# Side-chain changes in a minibinder against a Planctomycetota nucleotidyltransferase domain protein

The surface covered by the binder combines an aromatic helical face, a neighbouring strand and several loops, with charged side chains around them. It belongs to a nucleotidyltransferase domain protein from unclassified Planctomycetota. The binder, a 90-residue minibinder, meets it with its second and third helices.

Target sequence: MTHIIEQNKQKLIDICRKYHVNTLDVFGSAATGEFDEHTSDIDLLVEFDSSVGANRFDNYFALLEELKSLFQRPVDLVEPGGLRNPYFIDSVNDTRRTIYAAS

Starting binder sequence: SLKEEILRLIRELIEKILRSPNYYFDQWLIYLEEMREEIEDLEDEDDDEGDDKYEKKLKRLKAMAKDIEERDRRYRRRRRRRRRRRRRRR

Predicted starting complex, target first:
Amino acid sequence: MTHIIEQNKQKLIDICRKYHVNTLDVFGSAATGEFDEHTSDIDLLVEFDSSVGANRFDNYFALLEELKSLFQRPVDLVEPGGLRNPYFIDSVNDTRRTIYAAS
Amino acid sequence: SLKEEILRLIRELIEKILRSPNYYFDQWLIYLEEMREEIEDLEDEDDDEGDDKYEKKLKRLKAMAKDIEERDRRYRRRRRRRRRRRRRRR
């Protein structure tokens, strides 16, 4: 688990609860341990709780801004339903690791 | 009108995303389509609430445009570095 995620774990949990996140996974370099503190983006896969409903758009972008502020770096926040490229989907699934799940 | 400006910007963003090599924005197409449907279903504007609602959406769309440009530049930089590494291995 990458240092930046572990250092911010409690704040991450609080943010995920605030924005109705059901699961949050990390993928890419942060998941594989190839994370470069100076150049790596944080790649996150999010699934929202179904209660979000019509507010999903605003909820997603508010979450994205809070995650950028939390990690002080670019964040790529992706939902599974929006992915079009099957090779990218496979790459995400091959590296993804869950870092938050709603209890 | 503000409604027409928002609809035009949505179309421009959709086209920009479809041309982008960056897969991270594909999900924004879903959100943009939903916003377009919401705006097209709006009839007459309320004097105060209608303007605030459109202005919030316009602000968000402009922020999205800025993010797309920034991330496309970062994505192209990453691909350029990978291509140079592959050539040097030969």

At the outset, binder helix 2 reaches from target Asn85 and Phe88 to target Phe57 and Tyr60, while helix 3 runs past target Phe61 toward target Lys68 and Asp76. Target residues are labelled as such throughout, and all others belong to the binder. Every structure described here, like every gain or loss in binding, is a computational estimate rather than a measurement.

## 1. Gln27His + Tyr31Phe

In the model, Gln27His + Tyr31Phe moves binding upward from the starting design. On helix 2, His27 keeps glutamine's hydrogen bonds to the backbone of target Leu77 and Glu79, but loses the one to target Tyr60. Phe31, lacking a hydroxyl, gives up a bond to target Glu79 yet still rests against target Arg56, Phe57 and Tyr60, and Glu34 gains a salt bridge to target Arg56. The lost bonds appear dispensable, and this design becomes the current lead.

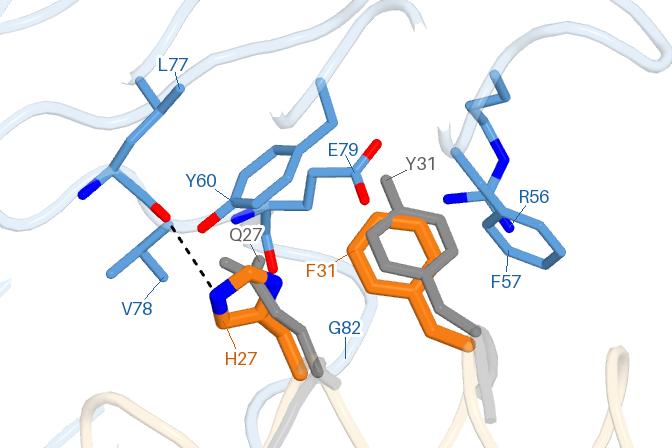
Gln27His + Tyr31Phe near target Phe57, Tyr60 and Glu79, with old side chains gray, new ones orange and target residues blue. Throughout, dashed lines are the polar contacts of just the one model drawn; only those that persist from model to model count as bonds in the text.

## 2. Tyr23Thr + Phe31Gln + Arg71Leu

With Tyr23Thr + Phe31Gln + Arg71Leu in place, the binder is predicted to fall far short of the current lead. The changes remove a ring lying against target Asn85 and Phe88, another against target Phe57 and Tyr60, and the helix 3 charge paired with target Asp76. No reliable binding arrangement emerges, perhaps because separate anchors disappear together.

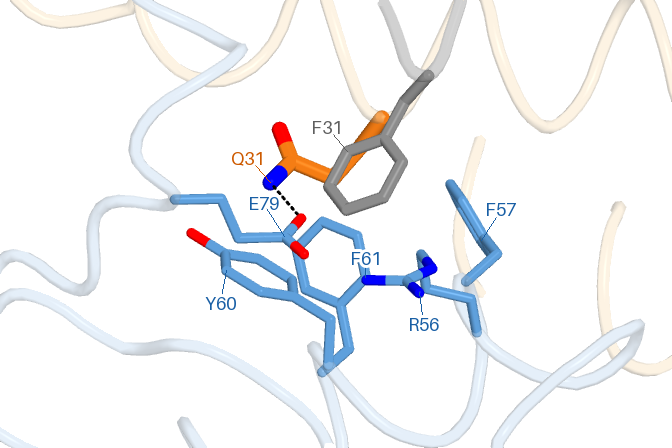
Phe31Gln beside target Arg56, Phe57 and Tyr60.

## 3. Ile30Asn + Asp52Asn + Met64Leu

Ile30Asn + Asp52Asn + Met64Leu gives the binder a firmer predicted hold than the current lead. Asn30 on helix 2 touches target Gly82 and Leu64 on helix 3 touches target Phe61, as their predecessors do, while position 52 has no stable partner. These sites therefore explain little. Contacts are exchanged elsewhere: Glu38 settles against target Phe57 and Lys57 pairs with target Asp58, whereas Tyr23 loses its hydrogen bond to target Asn85. All three changes are carried forward.

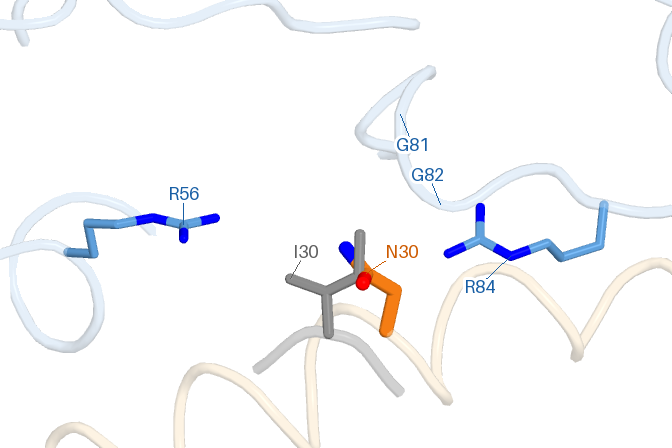
Ile30Asn near target Gly82 and Arg84.

## 4. Glu38Lys + Ile39Lys + Leu61Phe + Asp67Gln

Computed binding after Glu38Lys + Ile39Lys + Leu61Phe + Asp67Gln is much weaker. In the current lead, Glu38 and Ile39 on helix 2 contact target Phe57, Asp67 on helix 3 pairs with target Lys68, and Leu61 has no consistent target contact. The variant cannot be placed with confidence, so any explanation is tentative, but lysines may suit the aromatic patch poorly, and glutamine cannot preserve a salt bridge.

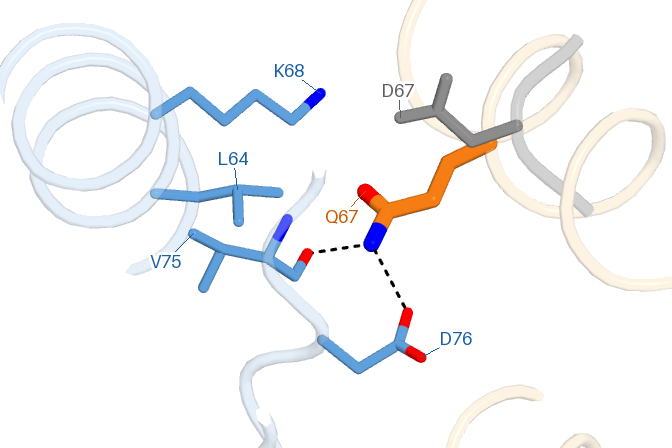
Asp67Gln near target Leu64, Lys68 and Asp76.

## 5. Glu38Gln + Arg60Gln

Against the current lead, Glu38Gln + Arg60Gln is predicted to be weaker. Gln38 loses both the packing and the backbone hydrogen bond that glutamate makes with target Phe57. On helix 3, Gln60 exchanges arginine's salt bridges to target Asp58 and Glu65 for a hydrogen bond to that aspartate and contact with target Phe57. The binder also shifts, and the cost cannot be assigned to either change alone.

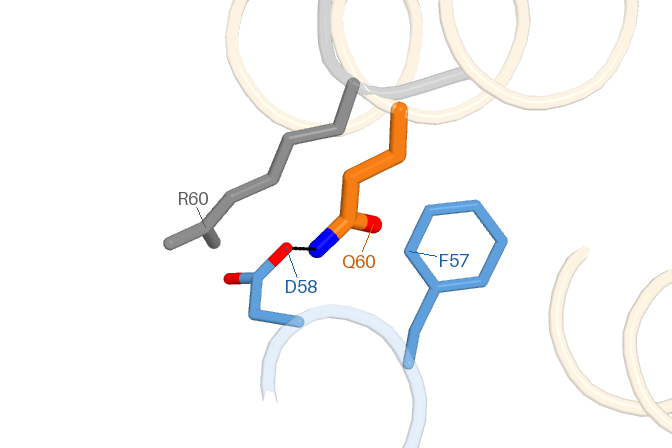
Arg60Gln near target Phe57 and Asp58, with the old binder superimposed on the new pose.

## 6. Glu38Lys + Arg60Lys + Asp67Glu + Arg71Ile

The prediction for Glu38Lys + Arg60Lys + Asp67Glu + Arg71Ile reads as a loss for binding. Lys38 leaves target Phe57 and only grazes target Ala54, and Lys60, although positive, keeps neither of arginine's salt bridges. Glu67 still pairs with target Lys68 but approaches the like charge of target Asp76, while Ile71 forfeits salt bridges to target Asp41 and Asp76. Poorer charge pairing is a plausible cause, and the current lead stands.

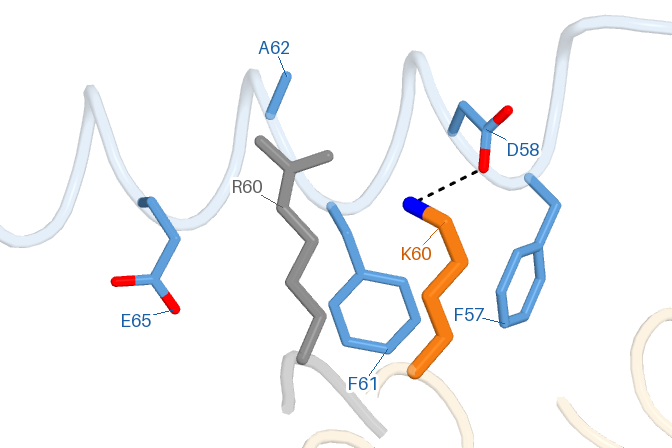
Arg60Lys among target Phe57, Asp58, Phe61 and Glu65.

## 7. Tyr24Ala + Trp28Phe + Arg60Gln

Modelled binding rises above the current lead after Tyr24Ala + Trp28Phe + Arg60Gln. On helix 2, Ala24 sheds tyrosine's hydrogen bonds to target Asp43 and Asp76, touching only target Phe88, and Phe28 replaces tryptophan against target Tyr60. Gln60 again trades salt bridges for contacts with target Phe57 and Asp58.

The binder shifts, and His27 regains packing against target Tyr60 and hydrogen bonds to the backbone of target Leu77 and Glu79. Smaller side chains may let helix 2 seat better. All three changes are kept, although Arg60Gln, also present in design 5, is not clearly helpful in itself.

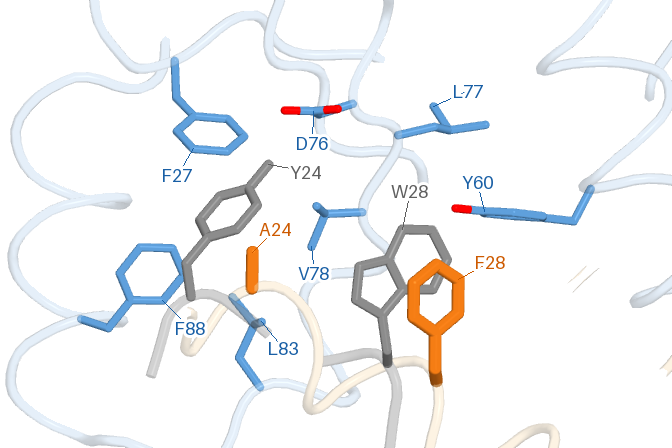
Tyr24Ala + Trp28Phe near target Tyr60, Asp76 and Phe88.

## 8. Tyr23Pro + Asp41Glu + Lys53Val

Carrying Tyr23Pro + Asp41Glu + Lys53Val, the binder is expected to underperform the current lead. Pro23 retains tyrosine's contacts with target Asn85 and Phe88, and binder positions 41 and 53 have no lasting target contact before or after. Salt bridges from Glu33 to target Arg84 and from Glu70 to target Lys68 disappear, although Asp67 picks up that lysine. The changed sites offer no direct explanation.

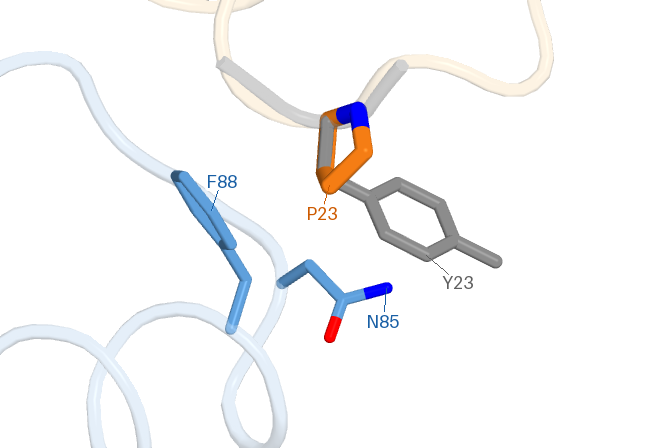
Tyr23Pro beside target Asn85 and Phe88.

## 9. Tyr23Pro + Met35Leu + Tyr75Lys

Tyr23Pro + Met35Leu + Tyr75Lys loosens the predicted hold relative to the current lead. Proline again preserves the local contacts, and neither residue at position 75 on helix 3 steadily engages the target. On helix 2, however, Leu35 loses methionine's contact with target Phe57. The shorter, branched side chain may be unable to reach the ring.

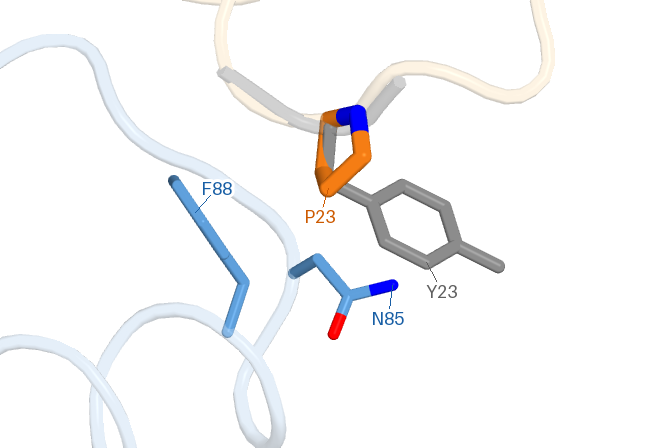
Tyr23Pro with target Asn85 and Phe88.

## 10. Ala24Thr + Lys56Phe + Leu64Ile

Predicted binding after Ala24Thr + Lys56Phe + Leu64Ile is weaker than in the current lead. Thr24 adds contact with target Val78, and Ile64 stays against target Phe57 and Phe61. On helix 3, Phe56 merely brushes target Asp58, with which lysine forms a salt bridge, and His27 loses its bond to the backbone of target Glu79. These polar losses may outweigh the added packing.

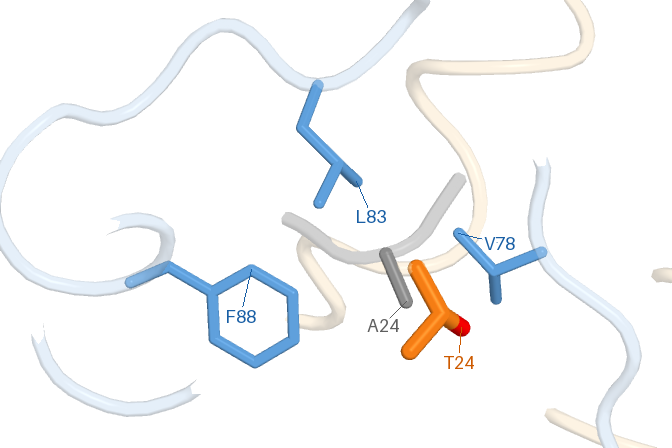
Ala24Thr near target Val78, Leu83 and Phe88.

## 11. Tyr23Ser + Phe31Trp + Glu33Gln

Compared with the current lead, Tyr23Ser + Phe31Trp + Glu33Gln is computed to be weaker. Ser23 adds a hydrogen bond to target Asn85, and the larger Trp31 reaches target Phe61 and bonds to target Glu79 while leaving target Arg56. Neutral Gln33 on helix 2 loses the salt bridge to target Arg84. The new bonds seemingly fail to make up for the contacts surrendered at these arginines.

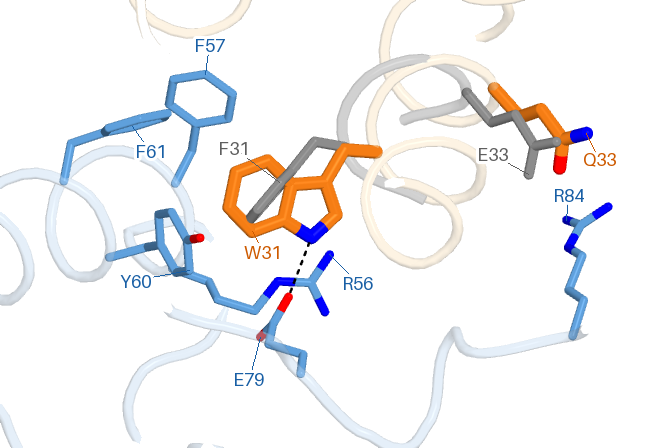
Phe31Trp + Glu33Gln near target Arg56, Phe57, Glu79 and Arg84.

## 12. Met35Trp + Leu64Ile + Arg71Lys

Met35Trp + Leu64Ile + Arg71Lys amounts to a predicted loss against the current lead. Trp35 and Ile64 keep their aromatic partners. Lys71 still touches target Asp76 but lacks arginine's salt bridge to it, along with the hydrogen bonds to target Tyr60 and the backbone of target Leu77. His27 also loses its backbone bonds. Arginine's branched guanidinium group probably supports a network that a single amino group cannot.

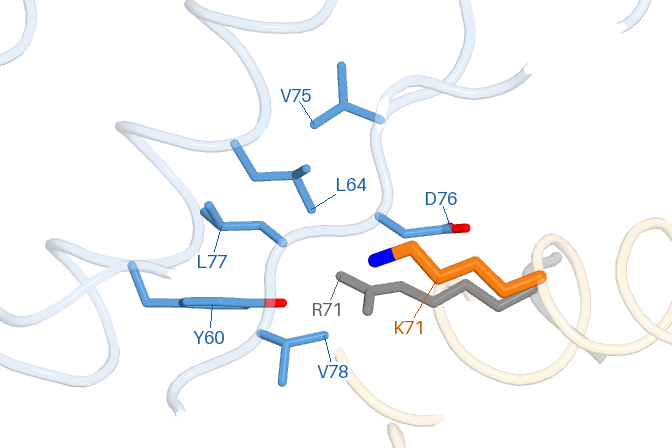
Arg71Lys near target Tyr60, Asp76 and Leu77.

## 13. Tyr23Pro + Glu34Asp + Gln60Arg

In the model, binding drops far below the current lead after Tyr23Pro + Glu34Asp + Gln60Arg. Pro23 keeps the same partners, but Asp34 on helix 2, a methylene shorter than glutamate, no longer pairs with target Arg56. Restored Arg60 lies against target Phe57 and Phe61 without bonding to target Asp58, and Glu33 releases target Arg84. Losing several polar links together could explain the size of the decline.

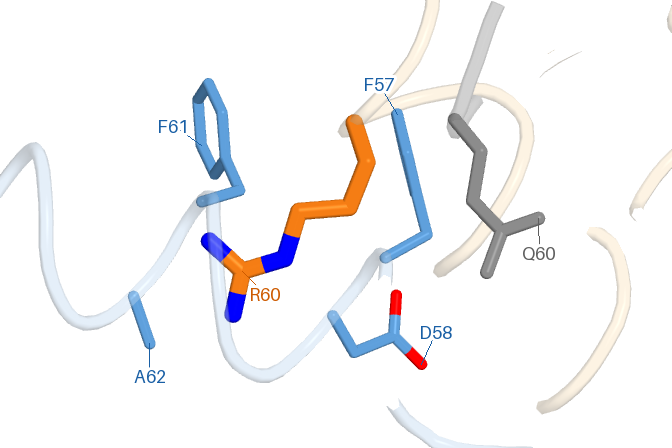
Gln60Arg beside target Phe57, Asp58 and Phe61.

## 14. Met35Leu + Tyr75Lys

With Met35Leu + Tyr75Lys, the binder is predicted to trail the current lead. This repeats design 9 without proline, so the pair suffices for a loss. Leu35 again parts from target Phe57, and Arg71 loses packing against target Leu77. Position 35 is the likelier cause, since position 75 has no stable target partner, though an indirect effect remains possible.

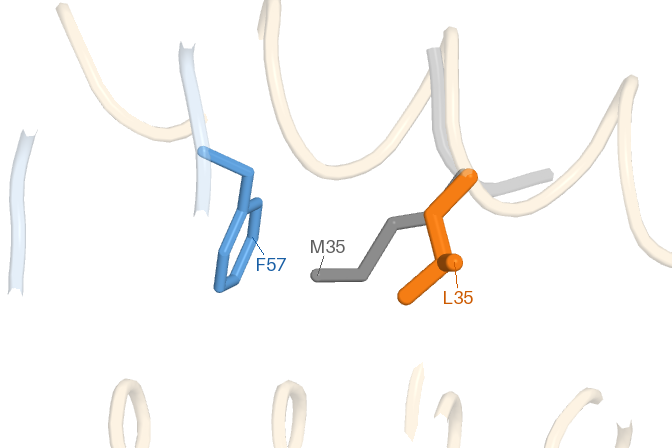
Met35Leu near target Phe57.

## 15. Asp26Asn + Glu34Arg + Glu70Arg

Asp26Asn + Glu34Arg + Glu70Arg leaves the binder with a far weaker predicted hold than the current lead. Asn26 maintains contact with target Arg84, but the charge reversals abolish the salt bridges from position 34 to target Arg56 and from position 70 to target Lys68. Glu33 also loses target Arg84. These basic target residues appear to prefer acidic partners.

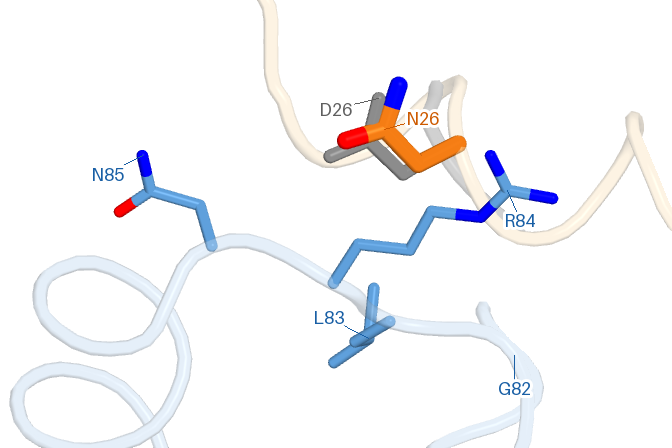
Asp26Asn near target Gly82, Arg84 and Asn85.

## 16. Arg11Glu + Tyr23Pro + Asp51Ile + Asp67Glu

Computed binding after Arg11Glu + Tyr23Pro + Asp51Ile + Asp67Glu is stronger than in the current lead. Where Asp67 touches only target Phe61, the longer Glu67 also reaches target Leu64 and pairs with target Lys68, despite the nearby like charge of target Glu65. Asn30 gains a hydrogen bond to target Arg84. Pro23 keeps the existing contacts, while positions 11 (helix 1) and 51 (helix 3) make no steady ones.

Glutamate's reach may help here, but the change is not isolated, and both Asp67Glu and Tyr23Pro also occur in losing designs. All four changes are retained.

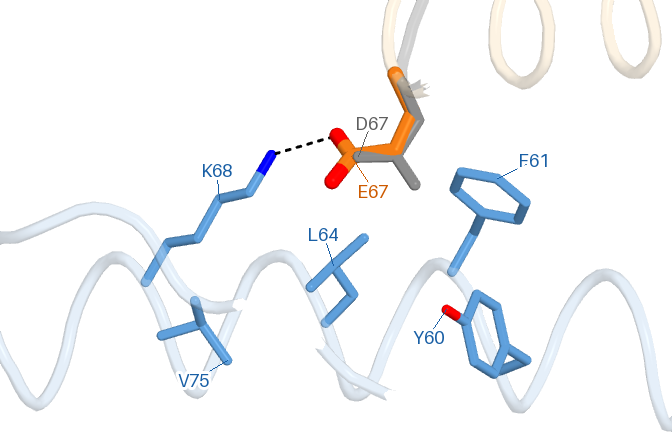
Asp67Glu near target Phe61, Leu64 and Lys68.

## The resulting binder and the target's preferences

Design 16 is the best overall, combining its own changes with those of designs 1, 3 and 7. It is predicted to bind far better than the starting design, with a confidently modelled interface.

Final binder sequence: SLKEEILRLIEELIEKILRSPNPAFDHFLNFLEEMREEIEDLEDEDDDEGINKYEKKLKQLKALAKEIEERDRRYRRRRRRRRRRRRRRR

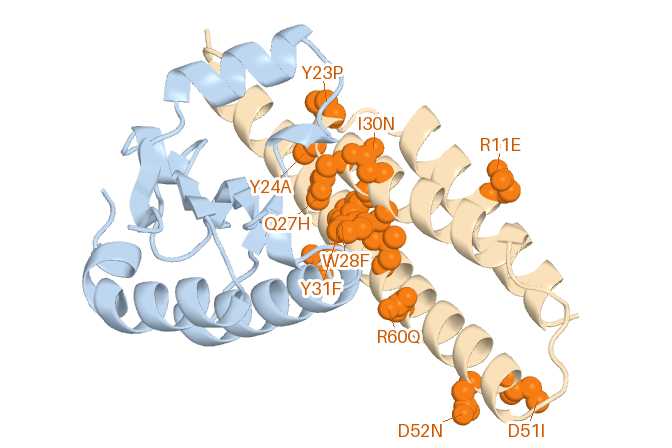
The whole final complex, with the target pale blue, the binder pale orange and side chains that differ from the start as orange spheres.

Because every design combines changes, preferences at single positions are inferences. On helix 2, the predictions favor compact residues, Pro23 and Ala24, against target Phe88, and His27 hydrogen-bonded to the backbone of target Leu77 and Glu79. Over target Phe57, Tyr60 and Phe61, they favor hydrophobic cover from Phe28, Phe31, Met35 and Leu64.

Around this core, they favor complementary side chains of sufficient length: Glu33 and Asn30 for target Arg84, Glu34 for target Arg56, Lys56 and Gln60 for target Asp58, and Glu67 and Glu70 for target Lys68. Arg71, Arg74 and Arg78 serve the acidic patch of target Asp41, Asp43 and Asp76.

The predictions disfavor designs that shorten Glu34 or reverse its charge, remove the charge of Glu33 or Lys56, or replace Phe31, Met35 or Arg71. On this surface they favor moderately sized hydrophobic groups surrounded by well-matched charges, and they give no reliable reward for extra bulk or extra hydrogen bonds.